The surface to be bound on this PAS domain-containing protein from Ferrovibrio is a chemical patchwork. Arginines and glutamates lie beside prolines and aromatic rings, so a binder has to cover greasy patches while accommodating the charges around them.

Target sequence: MTFSPARHLVPLLRPPQANLDAAQAARHQAHYGLVRDFLDYYISIHPGDALPTRTVFDPTAIPRLLPNLVLAEVVHQPDIARPRFRIKVAGDEVVQAMRMPLNGRFLDEIANTNEPTARFPIETRHSVVENGCLIYRRGQPRMRFSLDYAEVEYVHCPLAEDGVTVDHIVSIIYYKALETVTG

Starting design, a 66-residue minibinder: SEAAQVDAAFKELFGSLPDDITEDELDKAIMDYLAKQPQLSQIAKDKVAYQTVEAWKDARGLVDPL

This is the structural model for those sequences.
């Protein structure tokens, strides 16, 4: 006798989405002002259905957001099937949260483990590249970060000089500190 | 297609997981499942693992710091 493997299929992950639509949806969901302000800027430079360019992305337009900004370069190598991600710039709030140097480093130098739950920082960037679409999340932090922060809110946004082929990922990451409990 | 293989593997794996599965148990369950899928490329395996971890986090409201 053969049993059905499951009665209820888990719902599919979100359907594919055009990046501008995803940015507008993330903007409606965004809770913290820093993330909302970043998305307002990112939407403002979005050229219709094409992706924004690194050239148009101007950090001097968003100076108050720079401590929480990460800019990563998508690096292709001839003998590697998937790209690597090099952190070109990471703001001081991100460096403090990670408690390690980030600037100039590849993500595979930071997240070098075979455990699936530890590899997702790299796979998240692969998803942005492969789908040409940003990723937005807000929630409670995992691992040691739950000791310092009550919540994390972020977006990882594609940039493409040709409007299609993602060559950079610009991110904003907000860390909500744990409040001191008073009796 | 590879996308169809990833989707089918994700649905089978995630649908088999206990609702109260812990992070350590999740890593083991993913690695054990994928070890039995020699037909999947390493990229496909990575995608199945990623989607499974994302679904597990989403159900629990969890986010990573980077």
């Amino acid at each position: 006798m053969t049993f059905s493997p499951a009665r209820h299929l888990v719902p599919l992950l979100r359907p594919p989405q055009a990046n501008l639509d995803a940015a507008q949806a993330a903007r409606h969901q965004a809770h913290y002002g820093l993330v909302r302000d970043f998305l307002d800027y990112y939407i403002s430079i979005h050229p219709g259905d094409a992706l924004p360019t690194r050239t148009v992305f101007d950090p001097t337009a968003i100076p108050r957001l720079l401590p929480n900004l990460v800019l990563a370069e998508v690096v292709h190598q001839p003998d590697i099937a998937r790209p690597r991600f090099r952190i070109k710039v990471a703001g001081d709030e991100v460096v403090q949260a990670m408690r390690m140097p980030l600037n100039g480093r590849f993500l595979d130098e930071i997240a070098n483990t075979n455990e699936p739950t530890a590899r997702f920082p790299i796979e998240t960037r692969h998803s942005v590249v492969e789908n040409g679409c940003l990723i937005y999340r807000r929630g409670q932090p995992r691992m040691r970060f739950s000791l310092d922060y009550a919540e994390v809110e972020y977006v990882h946004c594609p940039l493409a000089e040709d409007g299609v082929t993602v060559d950079h990922i610009v991110s904003i990451i907000y860390y909500k500190a744990l409040e001191t409990v008073t009796g | 297609s590879e996308a169809a293989q990833v989707d089918a593997a994700f649905k089978e794996l995630f649908g088999s997981l206990p609702d109260d599965i812990t992070e350590d148990e999740l890593d083991k369950a993913i690695m054990d499942y994928l070890a039995k899928q020699p037909q999947l490329s390493q990229i496909a395996k990575d995608k199945v693992a990623y989607q499974t971890v994302e679904a597990w986090k989403d159900a629990r409201g969890l986010v990573d710091p980077l």

The binder's second helix lies against the target's E115, P116 and T117, its third helix passes E123 and R137, and its tail runs along R137 to R142. Throughout, residues numbered up to 66 are the binder's, and higher numbers are the target's. Each round tests substitutions in the parent sequence, the best design so far. Every structure and outcome here is a model's prediction, not a lab measurement.

## Round 1: F14W and L26E

F14, in the first helix, has no steady contact with the target, and L26, in the second, only grazes T117. For the double variant, we'd expect binding to be far weaker than the parent's.

E26 forms a salt bridge with R119, but the binder shifts and I30 loses P116. W14 makes no lasting contact. Either substitution could be disturbing the binder's own packing.

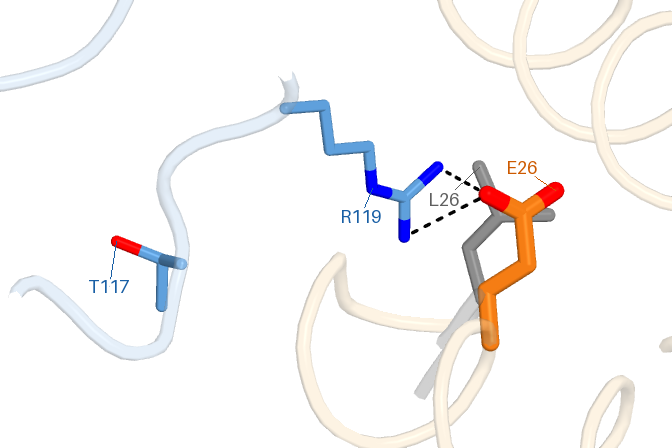
L26E near T117 and R119, with the old side chain in gray, the new one in orange and target residues in blue. Throughout, dashed lines are the polar contacts of just the one model drawn; the discussion ignores those that don't recur across predictions.

## Round 2: L26S

This time L26, with its light touch on T117, changes alone. With serine in place, the binder is predicted to underperform the parent by a wide margin.

S26 has no steady target contact. So little is lost at the interface that the leucine probably matters for holding the binder's helices together.

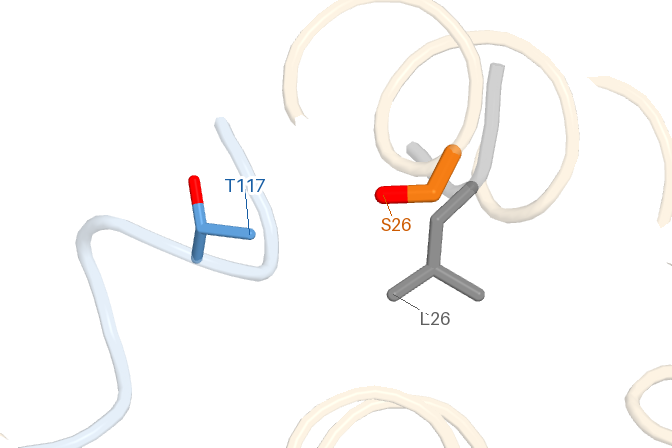
L26S beside the target's T117.

## Round 3: V6I and D27N

V6, in the first helix, has no stable target contact. D27, in the second, rests against E115, P116 and T117 and hydrogen-bonds to the backbone and side chain of T117. When both substitutions are introduced, predicted binding improves, and the variant becomes the parent sequence.

N27 keeps those contacts without placing a negative charge beside E115, while I6 stays off the target. Relief of repulsion is a plausible explanation, though neither substitution is tested alone.

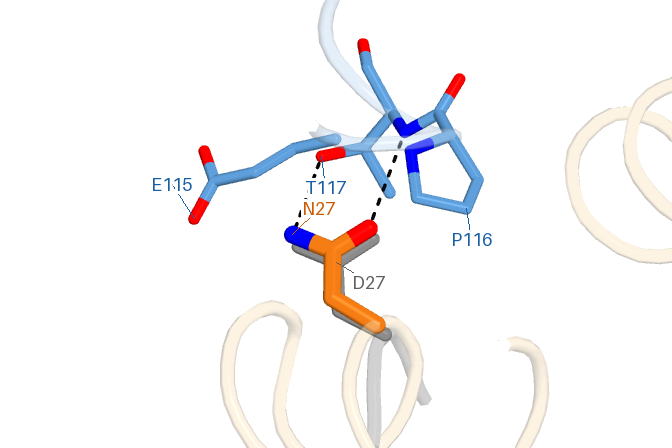
D27N with E115, P116 and T117.

## Round 4: D64I

D64, in the tail, lies against F120 and forms a salt bridge with R142. The predicted effect of isoleucine on affinity is beneficial, and D64I is carried forward.

I64 packs against T117, F120 and P121. Y50 and V53 also reach F120, and Y50 gains a hydrogen bond to R137, although P65 loses its contacts with F120 and Y175. This largely nonpolar patch seems to suit a hydrocarbon better than a carboxylate, even at the price of a salt bridge.

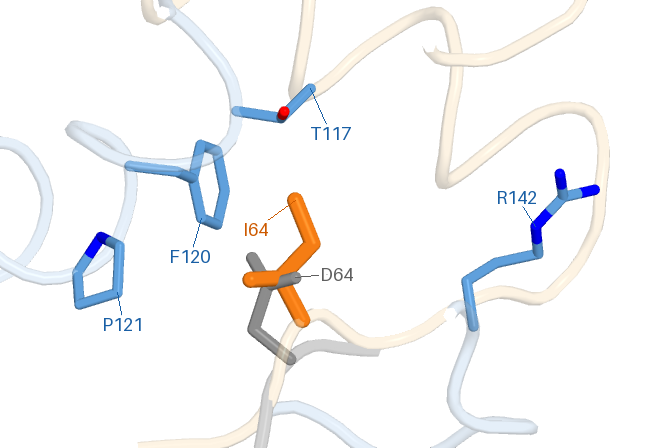
D64I among T117, F120, P121 and R142.

## Round 5: L62S

L62, also in the tail, leans on Q140 and R142. Relative to the parent, serine greatly weakens the predicted association.

The model finds no reliable placement for the variant, so its contacts are unknown. Leucine may steady the tail by covering the nonpolar stems of those target side chains, which serine is too small to do.

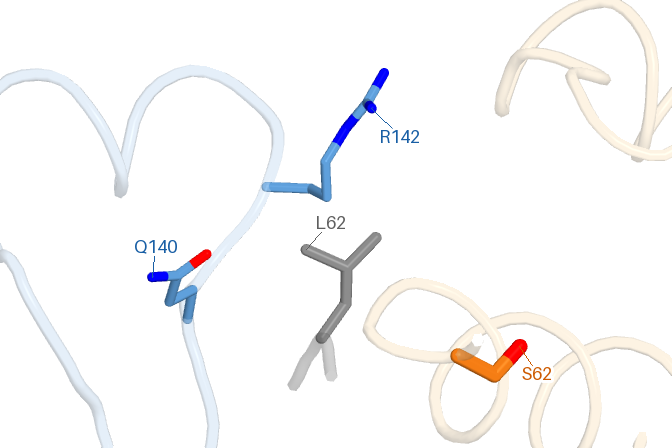
L62S laid onto the parent's pose, near Q140 and R142.

## Round 6: L26E

Glutamate returns to position 26, where leucine had only brushed T117, now without F14W and in the updated parent. The modeled complex suggests that it loosens binding considerably.

E26 finds no steady partner. The binder shifts, making new tail contacts but losing the D46 salt bridge to R82 and the Y50 hydrogen bond to R137. Both polar replacements tried here fare badly, consistent with a structural role for leucine.

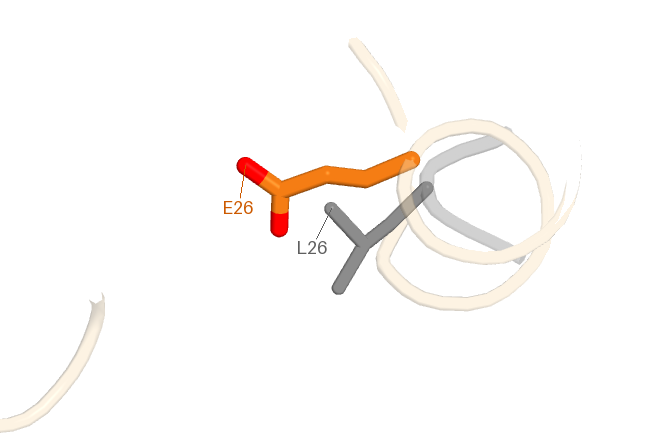
L26E, with the parent laid onto the new pose and no target residue close enough to draw.

## Round 7: N27Y

N27 sits against E115, P116 and T117, hydrogen-bonding to the threonine. For the tyrosine variant, we'd expect much weaker binding than the parent's.

No trustworthy bound structure emerges. A bulky ring probably cannot fit where the short aspartate and asparagine side chains reach T117.

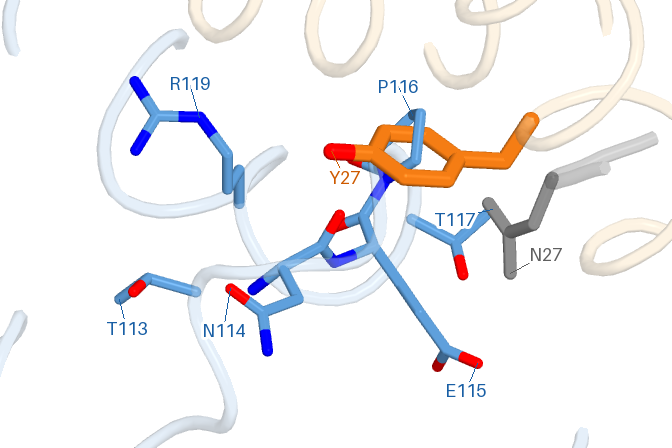
N27Y laid onto the parent's pose, with nearby target residues including E115, P116, T117 and R119.

## Round 8: A49V

A49, in the third helix, touches P116. With valine in place, the modeled binder falls far short of the parent.

V49 still touches P116, but Y50 and K57 both lose contact with R137. The branched side chain may crowd a tight spot and nudge the helix, although the contacts only partly explain so large an effect.

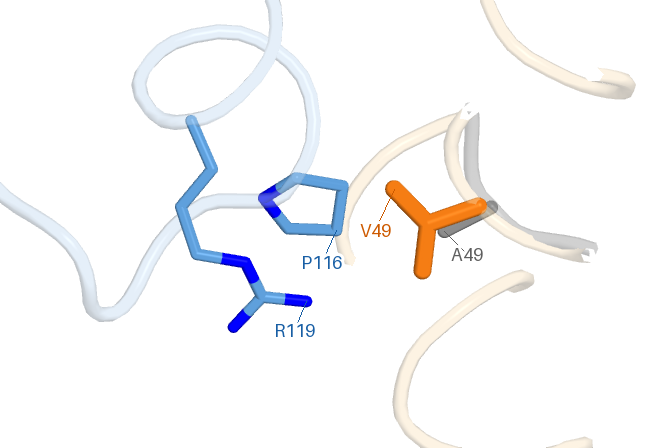
A49V near P116 and R119.

## Round 9: K57M

K57, late in the third helix, lies against F120 and R137, bringing two positive charges together. When methionine is introduced, predicted binding improves, and K57M joins the parent sequence.

M57 keeps the contact with F120. In the tail, V63 gains a backbone hydrogen bond with R142, and P65 recovers its bond to Y175. Methionine likely helps by offering a long, flexible side chain that R137 does not repel.

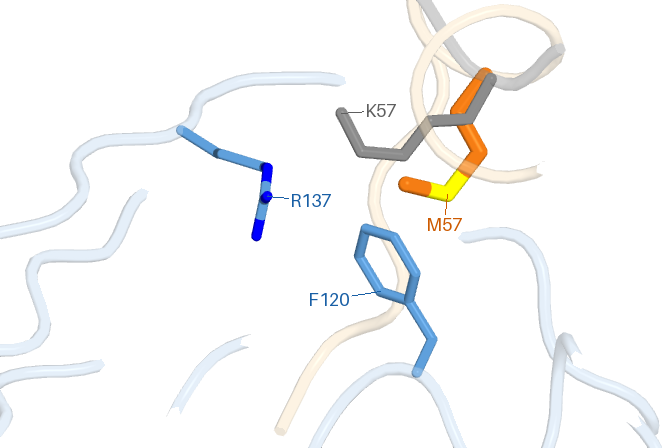
K57M with F120 and R137.

## Round 10: M31K and I64A

M31, in the second helix, contacts P116, while I64 covers T117, F120 and P121. No net effect on affinity is expected from this pair, and the parent stays.

K31 keeps P116 and adds a salt bridge to E115, whereas A64 only skims F120, P121 and their neighbors. A gain may be offsetting a loss, or both changes may matter little. In the latter case, round 4 could owe more to removing aspartate than to adding bulk.

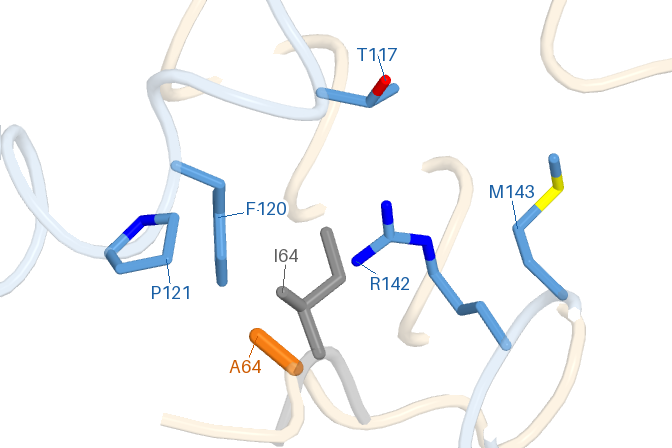
I64A near T117, F120, P121 and R142.

## Round 11: D24Y

D24, in the second helix, forms a salt bridge with R144 but also sits near the like-charged E115. Relative to the parent, tyrosine leaves the predicted association about the same, and it is not kept.

Y24 makes no steady contact. The attraction and repulsion it removes may roughly cancel, or both may be weak.

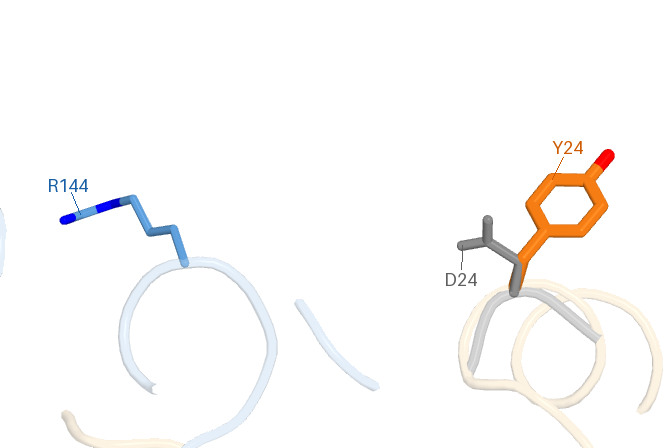
D24Y and the target's R144.

## Round 12: V63I

V63 packs against R137, R138, G139, V152 and Y154, and its backbone hydrogen-bonds with Q140 and R142. The modeled complex suggests that isoleucine does not appreciably change binding, so valine stays.

I63 extends its packing to Q140 and P141 and keeps the Q140 hydrogen bond, but loses the one to R142. Nearby, R137 trades its bond with Y50 for a salt bridge with D58. Either branched side chain appears to fill this site adequately.

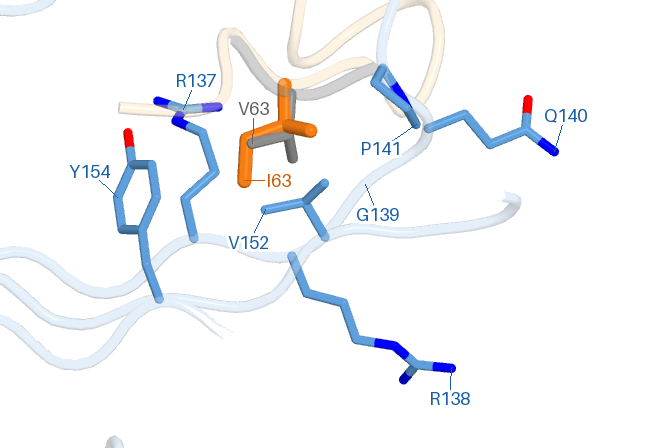
V63I against R137 through P141, V152 and Y154.

## Round 13: E23A

E23, in the second helix, hydrogen-bonds to T117 and forms a salt bridge with R142. For the alanine variant, we'd expect binding on par with the parent's, and the parent is retained.

A23 gives up both interactions and just grazes R142. They may be worth little because water competes well for such polar groups.

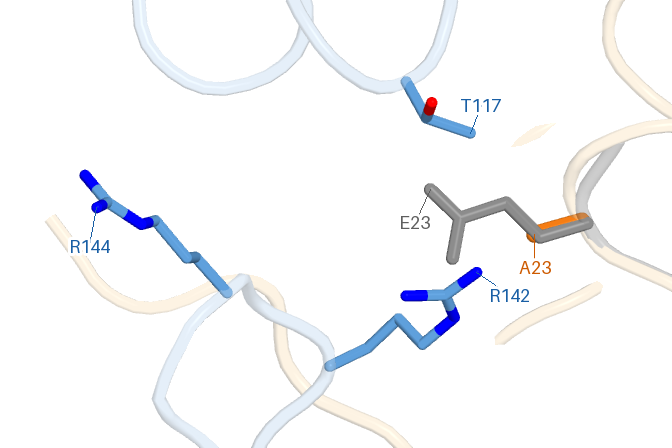
E23A near T117, R142 and R144.

## Round 14: E23I and N27L

Both E23 and N27 hydrogen-bond to T117, and E23 also pairs with R142. With both substitutions in place, the binder is predicted to underperform the parent.

I23 packs against T117 and R142, and L27 against P116 and T117, but neither side chain can hydrogen-bond. I30 also loses P116. Since E23A is tolerated, suspicion falls on losing N27, though isoleucine at 23 could contribute.

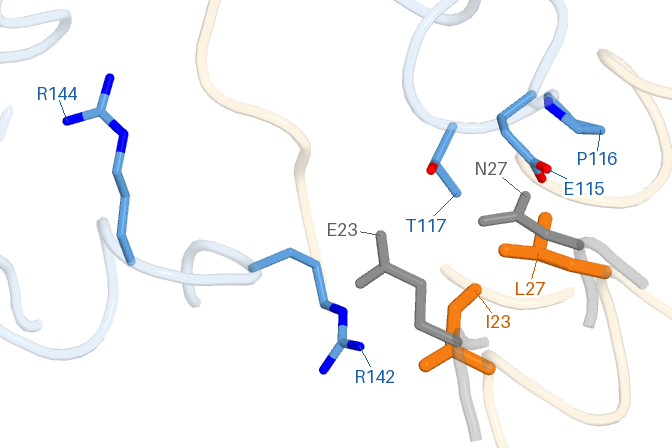
E23I and N27L with E115, P116, T117, R142 and R144.

## Round 15: D24E and P65M

D24 lies between E115 and R144. In the tail, P65 touches F145 and V152, and its backbone hydrogen-bonds to Y175. When the pair is introduced, predicted binding is essentially unchanged, and neither is adopted.

E24 has no steady contact. M65 keeps the backbone bond and now packs against A97, P141, M143, Y149 and Y175. Its greater reach may be offset by the loss of proline's rigidity.

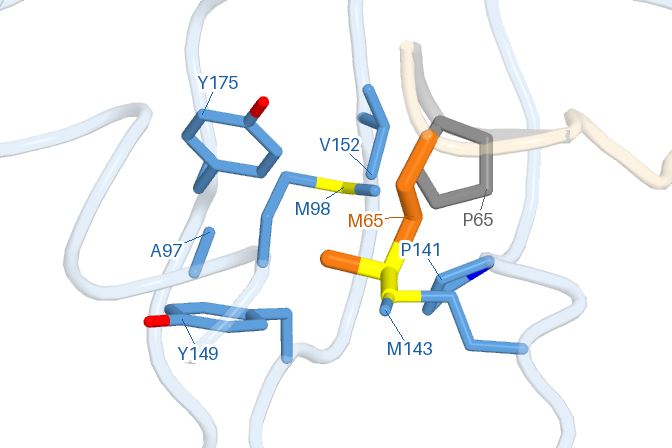
P65M among A97, P141, M143, Y149 and Y175.

## Round 16: A49S

A49, the third helix's small contact with P116, now becomes serine. The expected effect on affinity is negligible, so alanine remains.

S49 touches P116 only lightly. Set beside the valine result, this suggests that small size matters more here than polarity.

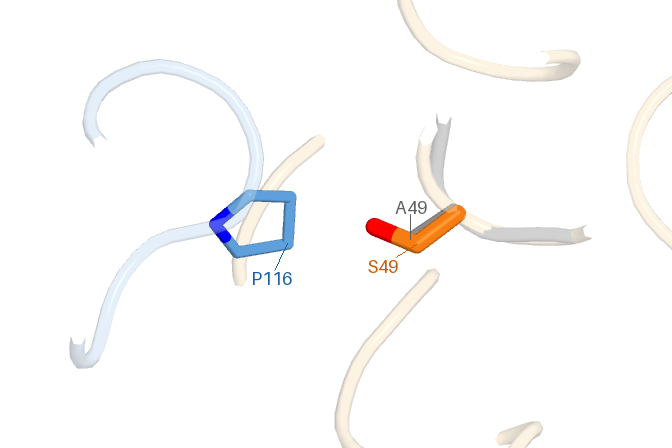
A49S beside P116.

## Round 17: I43V and Y50D

In the third helix, I43 touches R82, while Y50 spans F120, E123, T124 and S127 and hydrogen-bonds to R137. Relative to the parent, the pair weakens the predicted association.

V43 still reaches R82, but D50 retains only F120 and E123. New salt bridges from D46 to R119 and D58 to R137 do not make up the difference. Replacing a broad ring with an acid beside E123 is the likelier cause, though it is not tested alone.

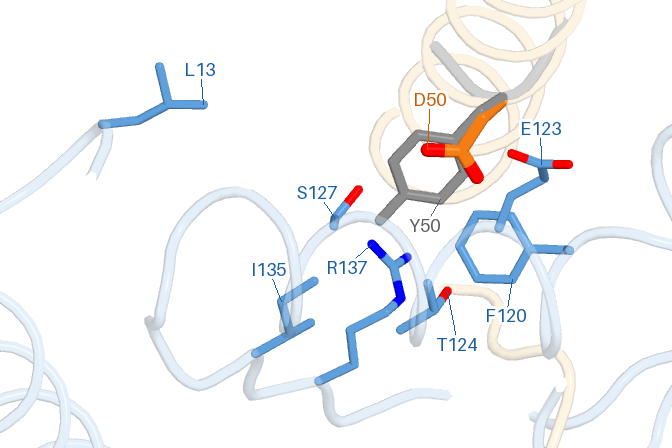
Y50D with F120, E123, T124, S127 and R137.

## Round 18: L66Y

L66, the binder's last residue, rests on M98, and its backbone hydrogen-bonds to R125. The modeled complex suggests that tyrosine leaves binding much as it is, and leucine stays.

Y66 keeps those contacts, reaches I110, P121 and F145, and adds a backbone hydrogen bond to H156. The contacts do not explain why this brings no gain.

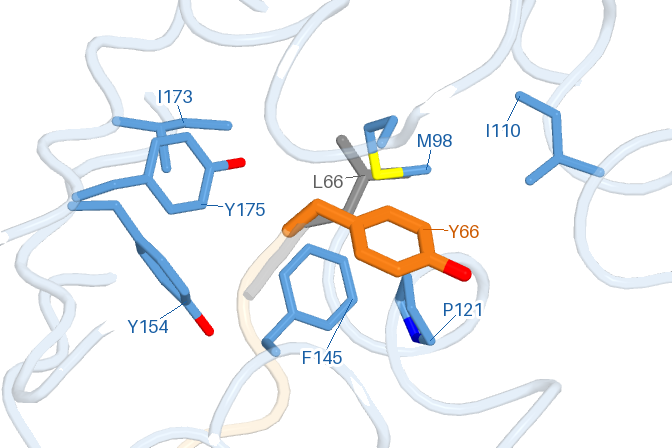
L66Y among M98, I110, P121 and F145.

## What this target wants

The best design carries V6I, D27N, K57M and D64I. It is predicted to bind far better than the starting design, with a confidently modeled interface.

Final sequence: SEAAQIDAAFKELFGSLPDDITEDELNKAIMDYLAKQPQLSQIAKDKVAYQTVEAWMDARGLVIPL

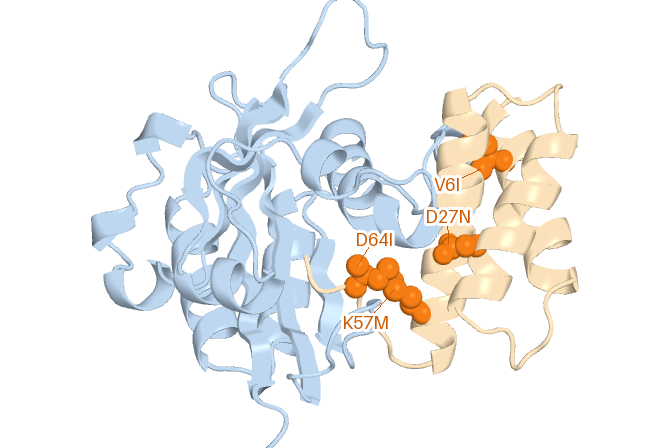
The final complex, with the target in pale blue, the binder in pale orange and the changed side chains as orange spheres.

The predictions favor uncharged side chains around the target's F120: methionine at binder position 57, a nonpolar residue at 64 and, probably, the tyrosine ring at 50. Against E115, P116 and T117, they favor a compact, neutral hydrogen-bonding residue at 27, with a small alanine or serine at 49 beside P116. The tail does well with leucine at 62 and valine or isoleucine at 63, whose backbone pairs with Q140. Leucine at 26 should stay, apparently to support the fold.

The changes to avoid, on these predictions, are polar residues at 26, serine at 62, extra bulk at 27 or 49, and charges that match the nearby E115 or R137. The salt bridges from 23 and 24 look dispensable, and larger side chains at 63, 65 and 66 reach more of the target without any expected gain in affinity.